Shaping a nanobody against ribosomal protein uL22

Our target was uL22, a protein of the large ribosomal subunit. The site was a mostly helical surface, with an adjoining loop, where acidic side chains surround hydrophobic ones.

The target sequence: METIAKHRYARTSAQKARLVADLIRGKKVAQALEILTFTNKKAAALVKKVLESAIANAEHNDGADIDDLKVAKIFVDEGPSMKRVMPRAKGRADRILKRTSHITVVVSDR

The starting nanobody: DVQLQASGGGSVQAGGSLRLSCVASQNISYFIIMGWYRQVPGSQRERVALIISDRAFPAGSVEGRFTISRDNAKNSIYLQMNNLKPEDSAVYYCRAYSSGYYWGQGTQVTVSS

Structure prediction before any mutation:
């Protein structure tokens, strides 16, 4: 049994989110939450919220025992990027690229 | 080993309210997933509500009537039960999860018509 949760347009780059995703892939959900809680990165907080929703959905909808759940799949797709203007010295302005990502977490009790 | 002590049960009339408390022997900030369950004799324990970090996830049968919360400073989680119905009568248990999981002693809730 698999239960999915997704967060679209997360305000972090796919590269940053994938580094966090790699820390928890295949782990039991309680261990994954501990890793994310003590990982001091913005992307970890975003991934953690997705994982929390997946756990609650699995327990609520499918009656899954939390002790049996693990992160069966986690992947991150690139989302749209937004260009921002940042003022610079001497009247110049730079454009900076604000990236987004789509975070998908699948938990399973198999 | 963690000890969990549930309290606050009692008898109320239908439509009444109760607030259950669960106090842990350890700092509950280490238990990211905690919750409340209930059991009627002869039946399996039923999930009532989970709290994951500070996000509450009540079961559909009690959504809108029951609210789970946590207070890490008081080392406790709570279950506020409003608009109680006779079918809510059960022994209520709190649970904590980590690398294993722990159950507290139950507290009886009895709702009369």
């Amino acid at each position: 049994m698999e239960t999915i949760a997704k967060h679209r347009y997360a305000r972090t780059s796919a590269q940053k989110a994938r580094l966090v995703a790699d820390l928890i892939r295949g782990k039991k959900v309680a261990q994954a939450l501990e890793i994310l809680t003590f990982t001091n990165k913005k992307a970890a907080a975003l991934v953690k919220k997705v994982l929390e929703s997946a756990i609650a959905n699995a327990e609520h909808n499918d009656g899954a025992d939390i002790d049996d759940l693990k992160v069966a799949k986690i992947f991150v797709d690139e989302g749209p990027s937004m260009k921002r203007v940042m003022p610079r010295a001497k009247g110049r302005a730079d454009r900076i690229l604000k990236r987004t990502s789509h975070i998908t977490v699948v938990v399973s009790d198999r | 080993d963690v000890q969990l002590q549930a309290s606050g049960g009692g008898s109320v009339q239908a439509g009444g309210s109760l607030r259950l408390s669960c106090v842990a022997s350890q700092n509950i900030s280490y238990f990211i997933i905690m919750g409340w369950y209930r059991q009627v004799p002869g039946s399996q324990r039923e999930r009532v509500a989970l709290i994951i970090s500070d996000r509450a996830f009540p079961a559909g049968s009690v959504e809108g009537r029951f609210t789970i919360s946590r207070d890490n400073a008081k080392n406790s989680i709570y279950l506020q039960m409003n608009n109680l119905k006779p079918e809510d009568s059960a022994v209520y248990y709190c649970r904590a999860y980590s690398s294993g999981y722990y159950w507290g002693q139950g507290t009886q809730v009895t709702v009369s018509s």

Each reported effect rests on a computed assessment of a predicted structure, and nothing was measured. Numbering runs sequentially along each chain, not by an antibody scheme. Every mutation was made in the nanobody, on the best design so far, which we will call the working design.

We began with D54→E, at a CDR2 position with no stable target contact. Predicted binding was on par with the starting design, which we kept. The longer acid found no partner either.

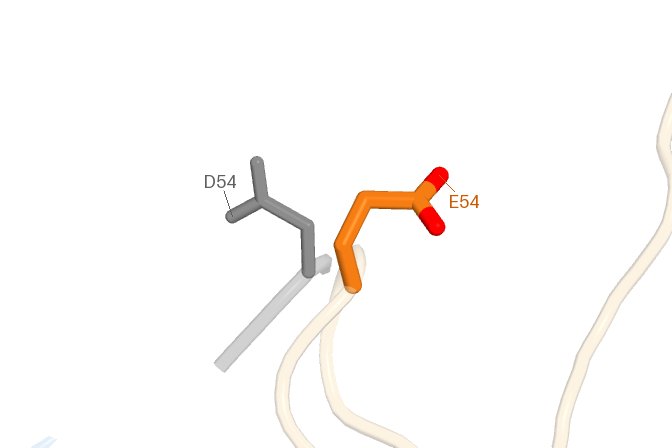
D54→E, with no target residue near enough to draw; close-ups show old side chains in gray, new ones in orange and target residues in blue. Throughout, dashed lines are the polar contacts of just the one model drawn; a bond that most other predictions lack is treated as absent in the text.

G100→I changed a CDR3 glycine that grazed target D67. The mutant was expected to bind about as avidly as the working design, and was not kept. Isoleucine made no lasting contact.

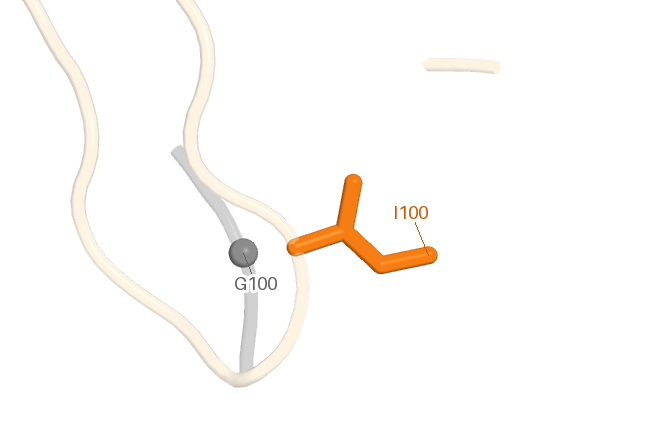
G100→I, with no target residue close enough to show.

Next came I32→M and I33→V in CDR1, with I52→D in CDR2. On the target, these isoleucines had packed against L33 and E34, L33 and I66, and E52 and I55, respectively. The modelled binder held on less firmly, and we dropped it. No reliable pose emerged. An aspartate near target E52 may have been repelled, but the three effects could not be separated.

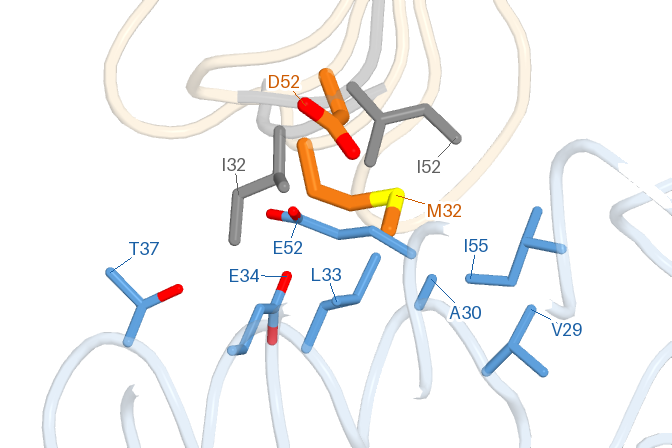
I32→M and I52→D, laid onto the earlier pose, near target L33, E34, E52 and I55.

R55→P replaced a CDR2 arginine that formed a salt bridge with target E52 and hydrogen bonds to target S53 and the K49 backbone. Predicted binding was far better, and this became the working design. Proline made no stable contact, but the pose shifted: binder I33 met target A30, binder I52 moved from target E52 and I55 to I66, and the backbone of binder S99 bonded to target E34. Perhaps the arginine had tethered a poorer pose, or proline favorably constrained the loop.

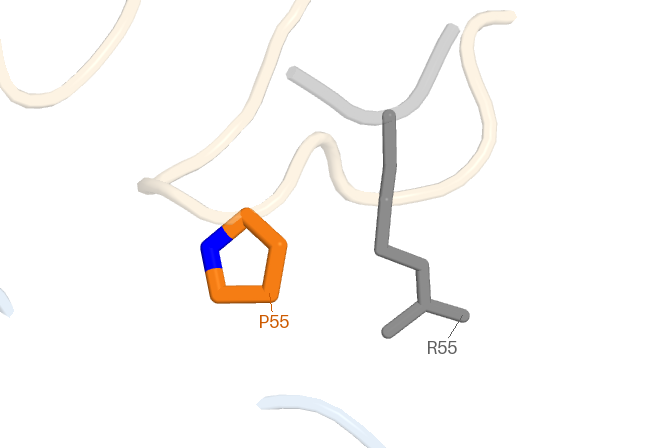
R55→P, with the old binder laid onto the new pose and no target residue near enough to draw.

We then combined I32→P, S53→G and S98→R. The isoleucine had lain against target L33, E34 and T37, S53 had hydrogen-bonded to target E52, and S98 had brushed target E34. The mutant was expected to bind more avidly, so all three were carried forward. Proline kept L33 and E34, glycine only grazed E52, and arginine made a salt bridge with E34 while packing on target F38. That pairing of charge and packing is a plausible source of the gain, though it was not isolated.

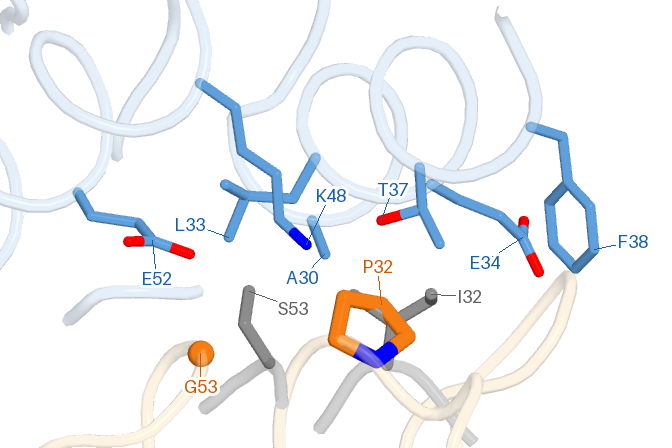
I32→P and S53→G, near target L33, E34, T37 and E52.

With Y30→P, I52→A and G53→N, we changed residues that had respectively packed on target F38, packed on I55 and skimmed E52. The modelled binder held the target far less firmly and was discarded. It had no dependable pose, possibly because two large packing side chains went at once.

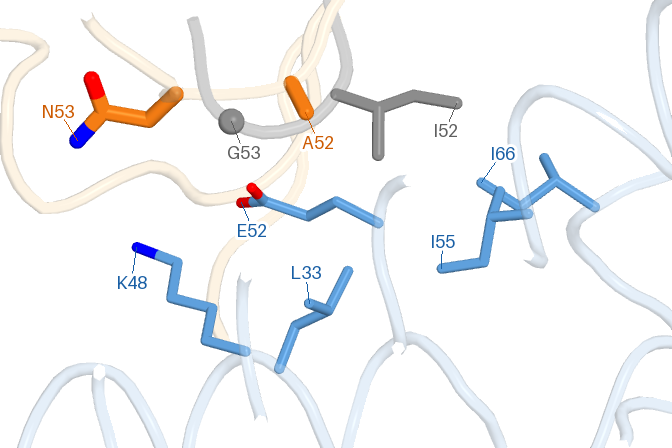
I52→A and G53→N, near target E52, I55 and I66.

S99→Y replaced a CDR3 serine that hydrogen-bonded to target E34 through both backbone and side chain. Predicted binding was worse, so serine stayed. Tyrosine kept the backbone bond and packed on E34, while binder L50 lost target E59. Its bulk may have disturbed how the nanobody sat.

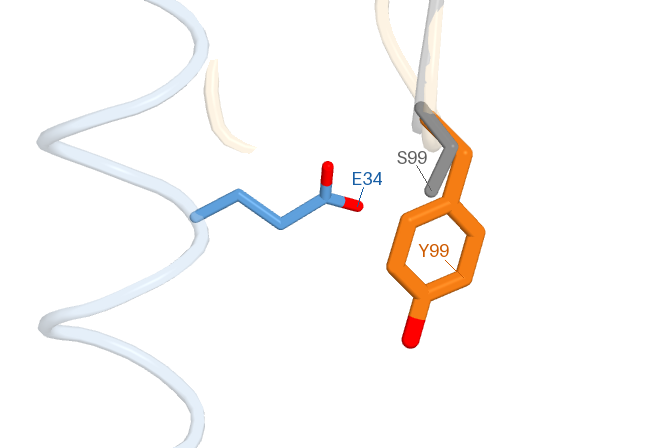
S99→Y, beside target E34.

P32→A altered the residue resting on target L33 and E34. This mutant was expected to bind much as the working design did, and we retained proline. Alanine made the same contacts, suggesting that the ring was dispensable.

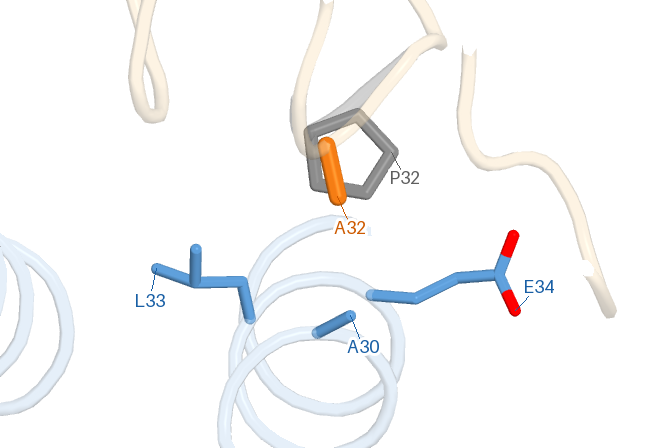
P32→A, near target A30, L33 and E34.

A56→I changed a CDR2 alanine with no stable target contact. The modelled binder held the target more firmly and became the working design. Isoleucine packed against target A56 and E59. Binder F57 traded its packing on target A56 for a backbone hydrogen bond to H60, and framework R47 gained a salt bridge with target D65. The larger hydrophobic side chain probably filled unused space along the helix.

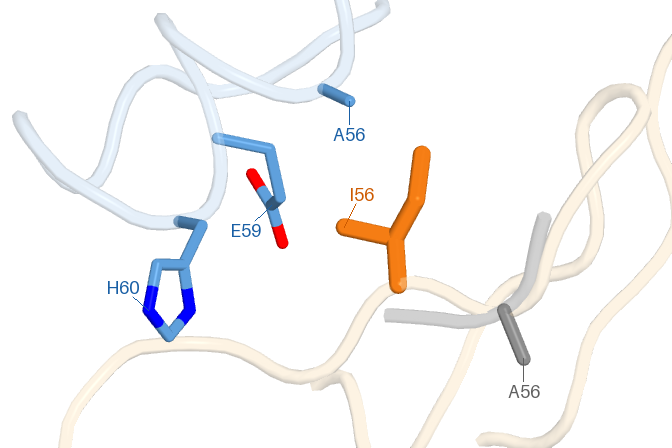
A56→I, with the old binder laid onto the new pose, near target A56, E59 and H60.

Then came G53→H, R95→K and S99→R. The glycine had skimmed target E52, R95 had formed a salt bridge with target D67, and the serine had bonded to target E34. Predicted binding was far worse, and we kept none. Histidine packed on target K48, lysine preserved the salt bridge, and arginine kept only the backbone bond. These contacts did not explain so large a drop.

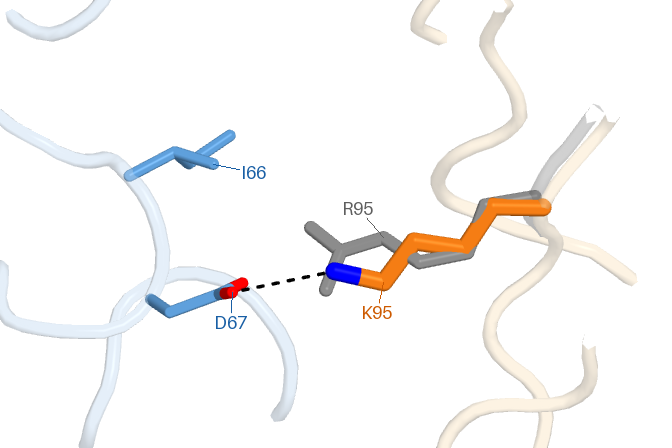
R95→K, near target I66 and D67.

We tried D54→E, F57→V and Y101→F together. The aspartate had no stable partner, the F57 backbone bonded to target H60, and Y101 hydrogen-bonded to target D67. The mutant was expected to bind about as avidly, leaving the working design unchanged. Glutamate stayed free, valine kept the backbone bond, and phenylalanine exchanged the D67 bond for packing on target A30. Apparently neither the ring at 57 nor the hydroxyl at 101 was essential.

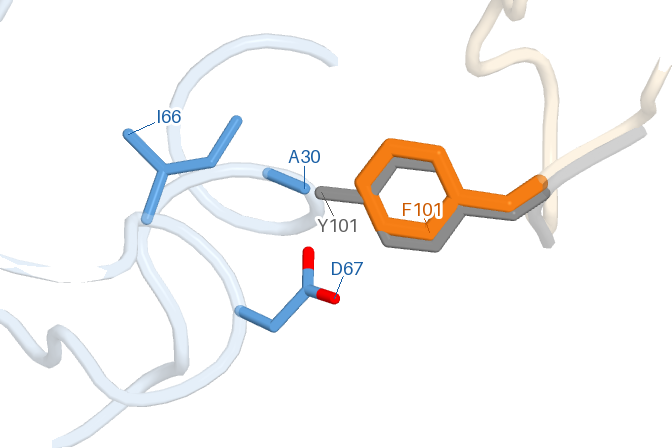
Y101→F, near target A30, I66 and D67.

R98→D replaced the arginine that paired with target E34 and lay against F38. The modelled binder held on far less firmly, and arginine stayed. No trustworthy pose remained. A short acid would be expected to repel E34 and forfeit the packing on F38.

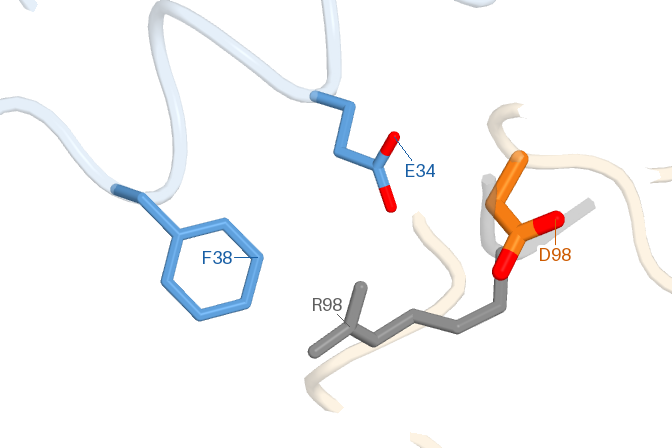
R98→D, laid onto the earlier pose, near target E34 and F38.

S29→E changed a CDR1 serine with no lasting target contact. Predicted binding matched the working design, which we retained. Glutamate also stayed clear of the target, which probably made its charge tolerable.

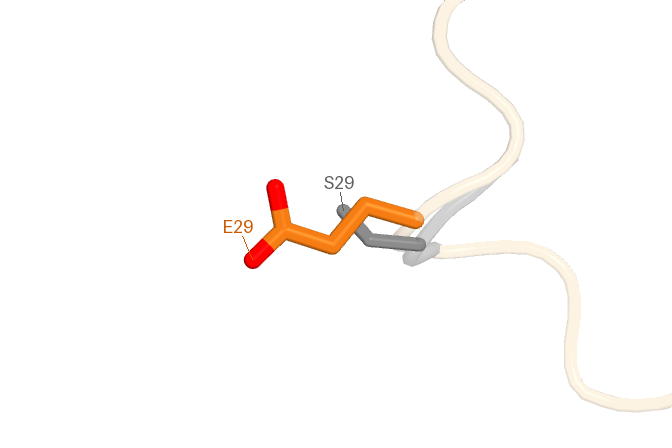
S29→E, with no target residue within drawing range.

S99→G removed the side chain from the serine bonded to target E34. The mutant was expected to bind about as well, and was not adopted. The backbone bond survived, suggesting that the hydroxyl was expendable and that tyrosine's problem had been its size.

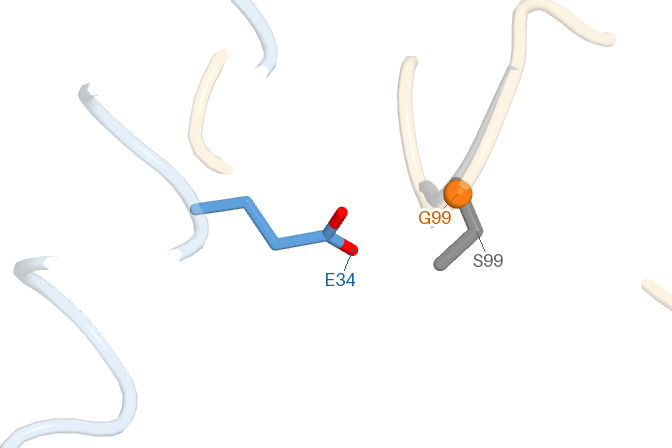
S99→G, beside target E34.

With I33→Y, A59→S and R95→F, we changed residues that had respectively packed on target A30, L33 and I66, brushed H60, and paired with D67. The modelled binder held the target far less firmly and was set aside. Tyrosine kept the same partners, serine grazed target E59, and phenylalanine made no stable contact. Binder F57 also lost its bond to target H60. The missing salt bridge or crowding by tyrosine could have been responsible.

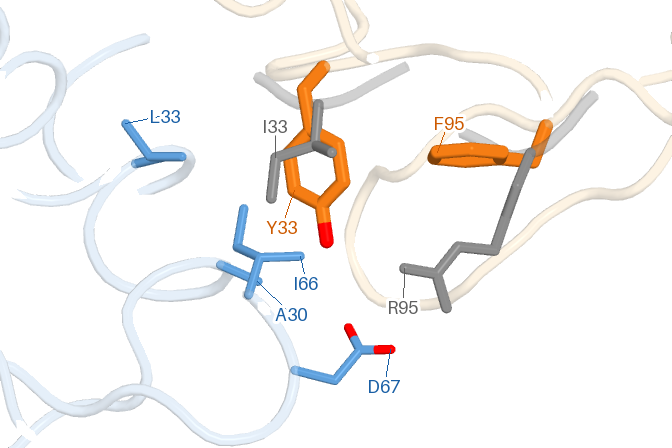
I33→Y and R95→F, near target A30, L33, I66 and D67.

Another mutant combined P32→M, I56→Q and P58→E. P32 had rested on target L33 and E34, I56 had packed on target A56 and E59, and P58 had skimmed E59. Predicted binding was far worse, so the working design stood. Methionine added target T37, but neither glutamine nor glutamate held a contact, and the links to target D65 and H60 disappeared. Lost hydrophobic packing and an extra acid near E59 may both have contributed.

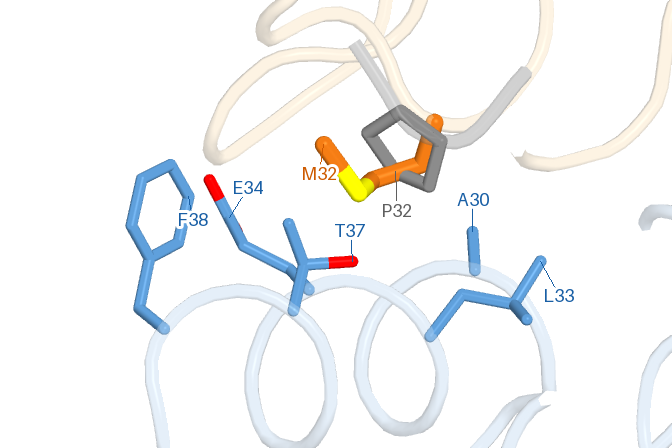
P32→M, near target L33, E34 and T37.

The best design overall therefore carried I32→P, S53→G, R55→P, A56→I and S98→R. It had a confidently modelled interface and was predicted to bind far better than the start.

Its sequence: DVQLQASGGGSVQAGGSLRLSCVASQNISYFPIMGWYRQVPGSQRERVALIIGDPIFPAGSVEGRFTISRDNAKNSIYLQMNNLKPEDSAVYYCRAYRSGYYWGQGTQVTVSS

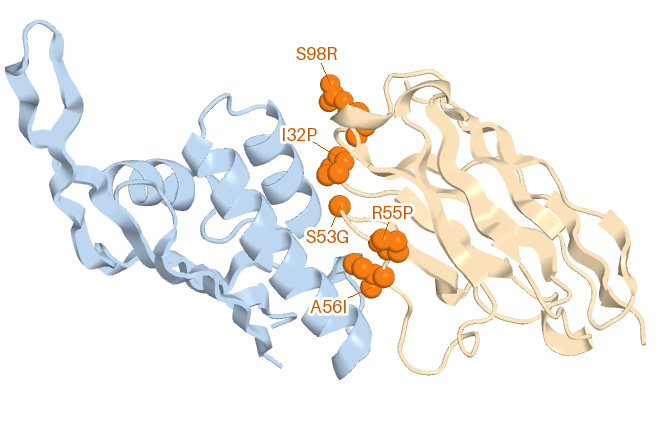
The final complex, with the target in pale blue, the binder in pale orange and side chains differing from the start as orange spheres.

So what does this target want? The predictions favored arginines facing its acids: binder R98 at target E34 and F38, R95 at D67, and R47 at E59 and D65. Of these, only R98 was tested alone. They also favored hydrophobic packing, with binder I56 on target A56 and E59, I33 on A30, L33 and I66, and L50 and I52 on I66. Binder Y30 covered target F38, and Y97 lay on A30, Q31 and E34.

Elsewhere in the binder, the predictions favored proline over arginine at 55, despite the lost salt bridge, and accepted proline or alanine at 32. Positions 57 and 99 bonded through their backbones, with 99 preferring a small residue, while 29, 54 and 100 tolerated the changes tried. The predictions argued against an acid at 98 and bulk at 99 and, less certainly because those mutations came in groups, against losing hydrophobic bulk at 30, 52 or 56 or the charge at 95.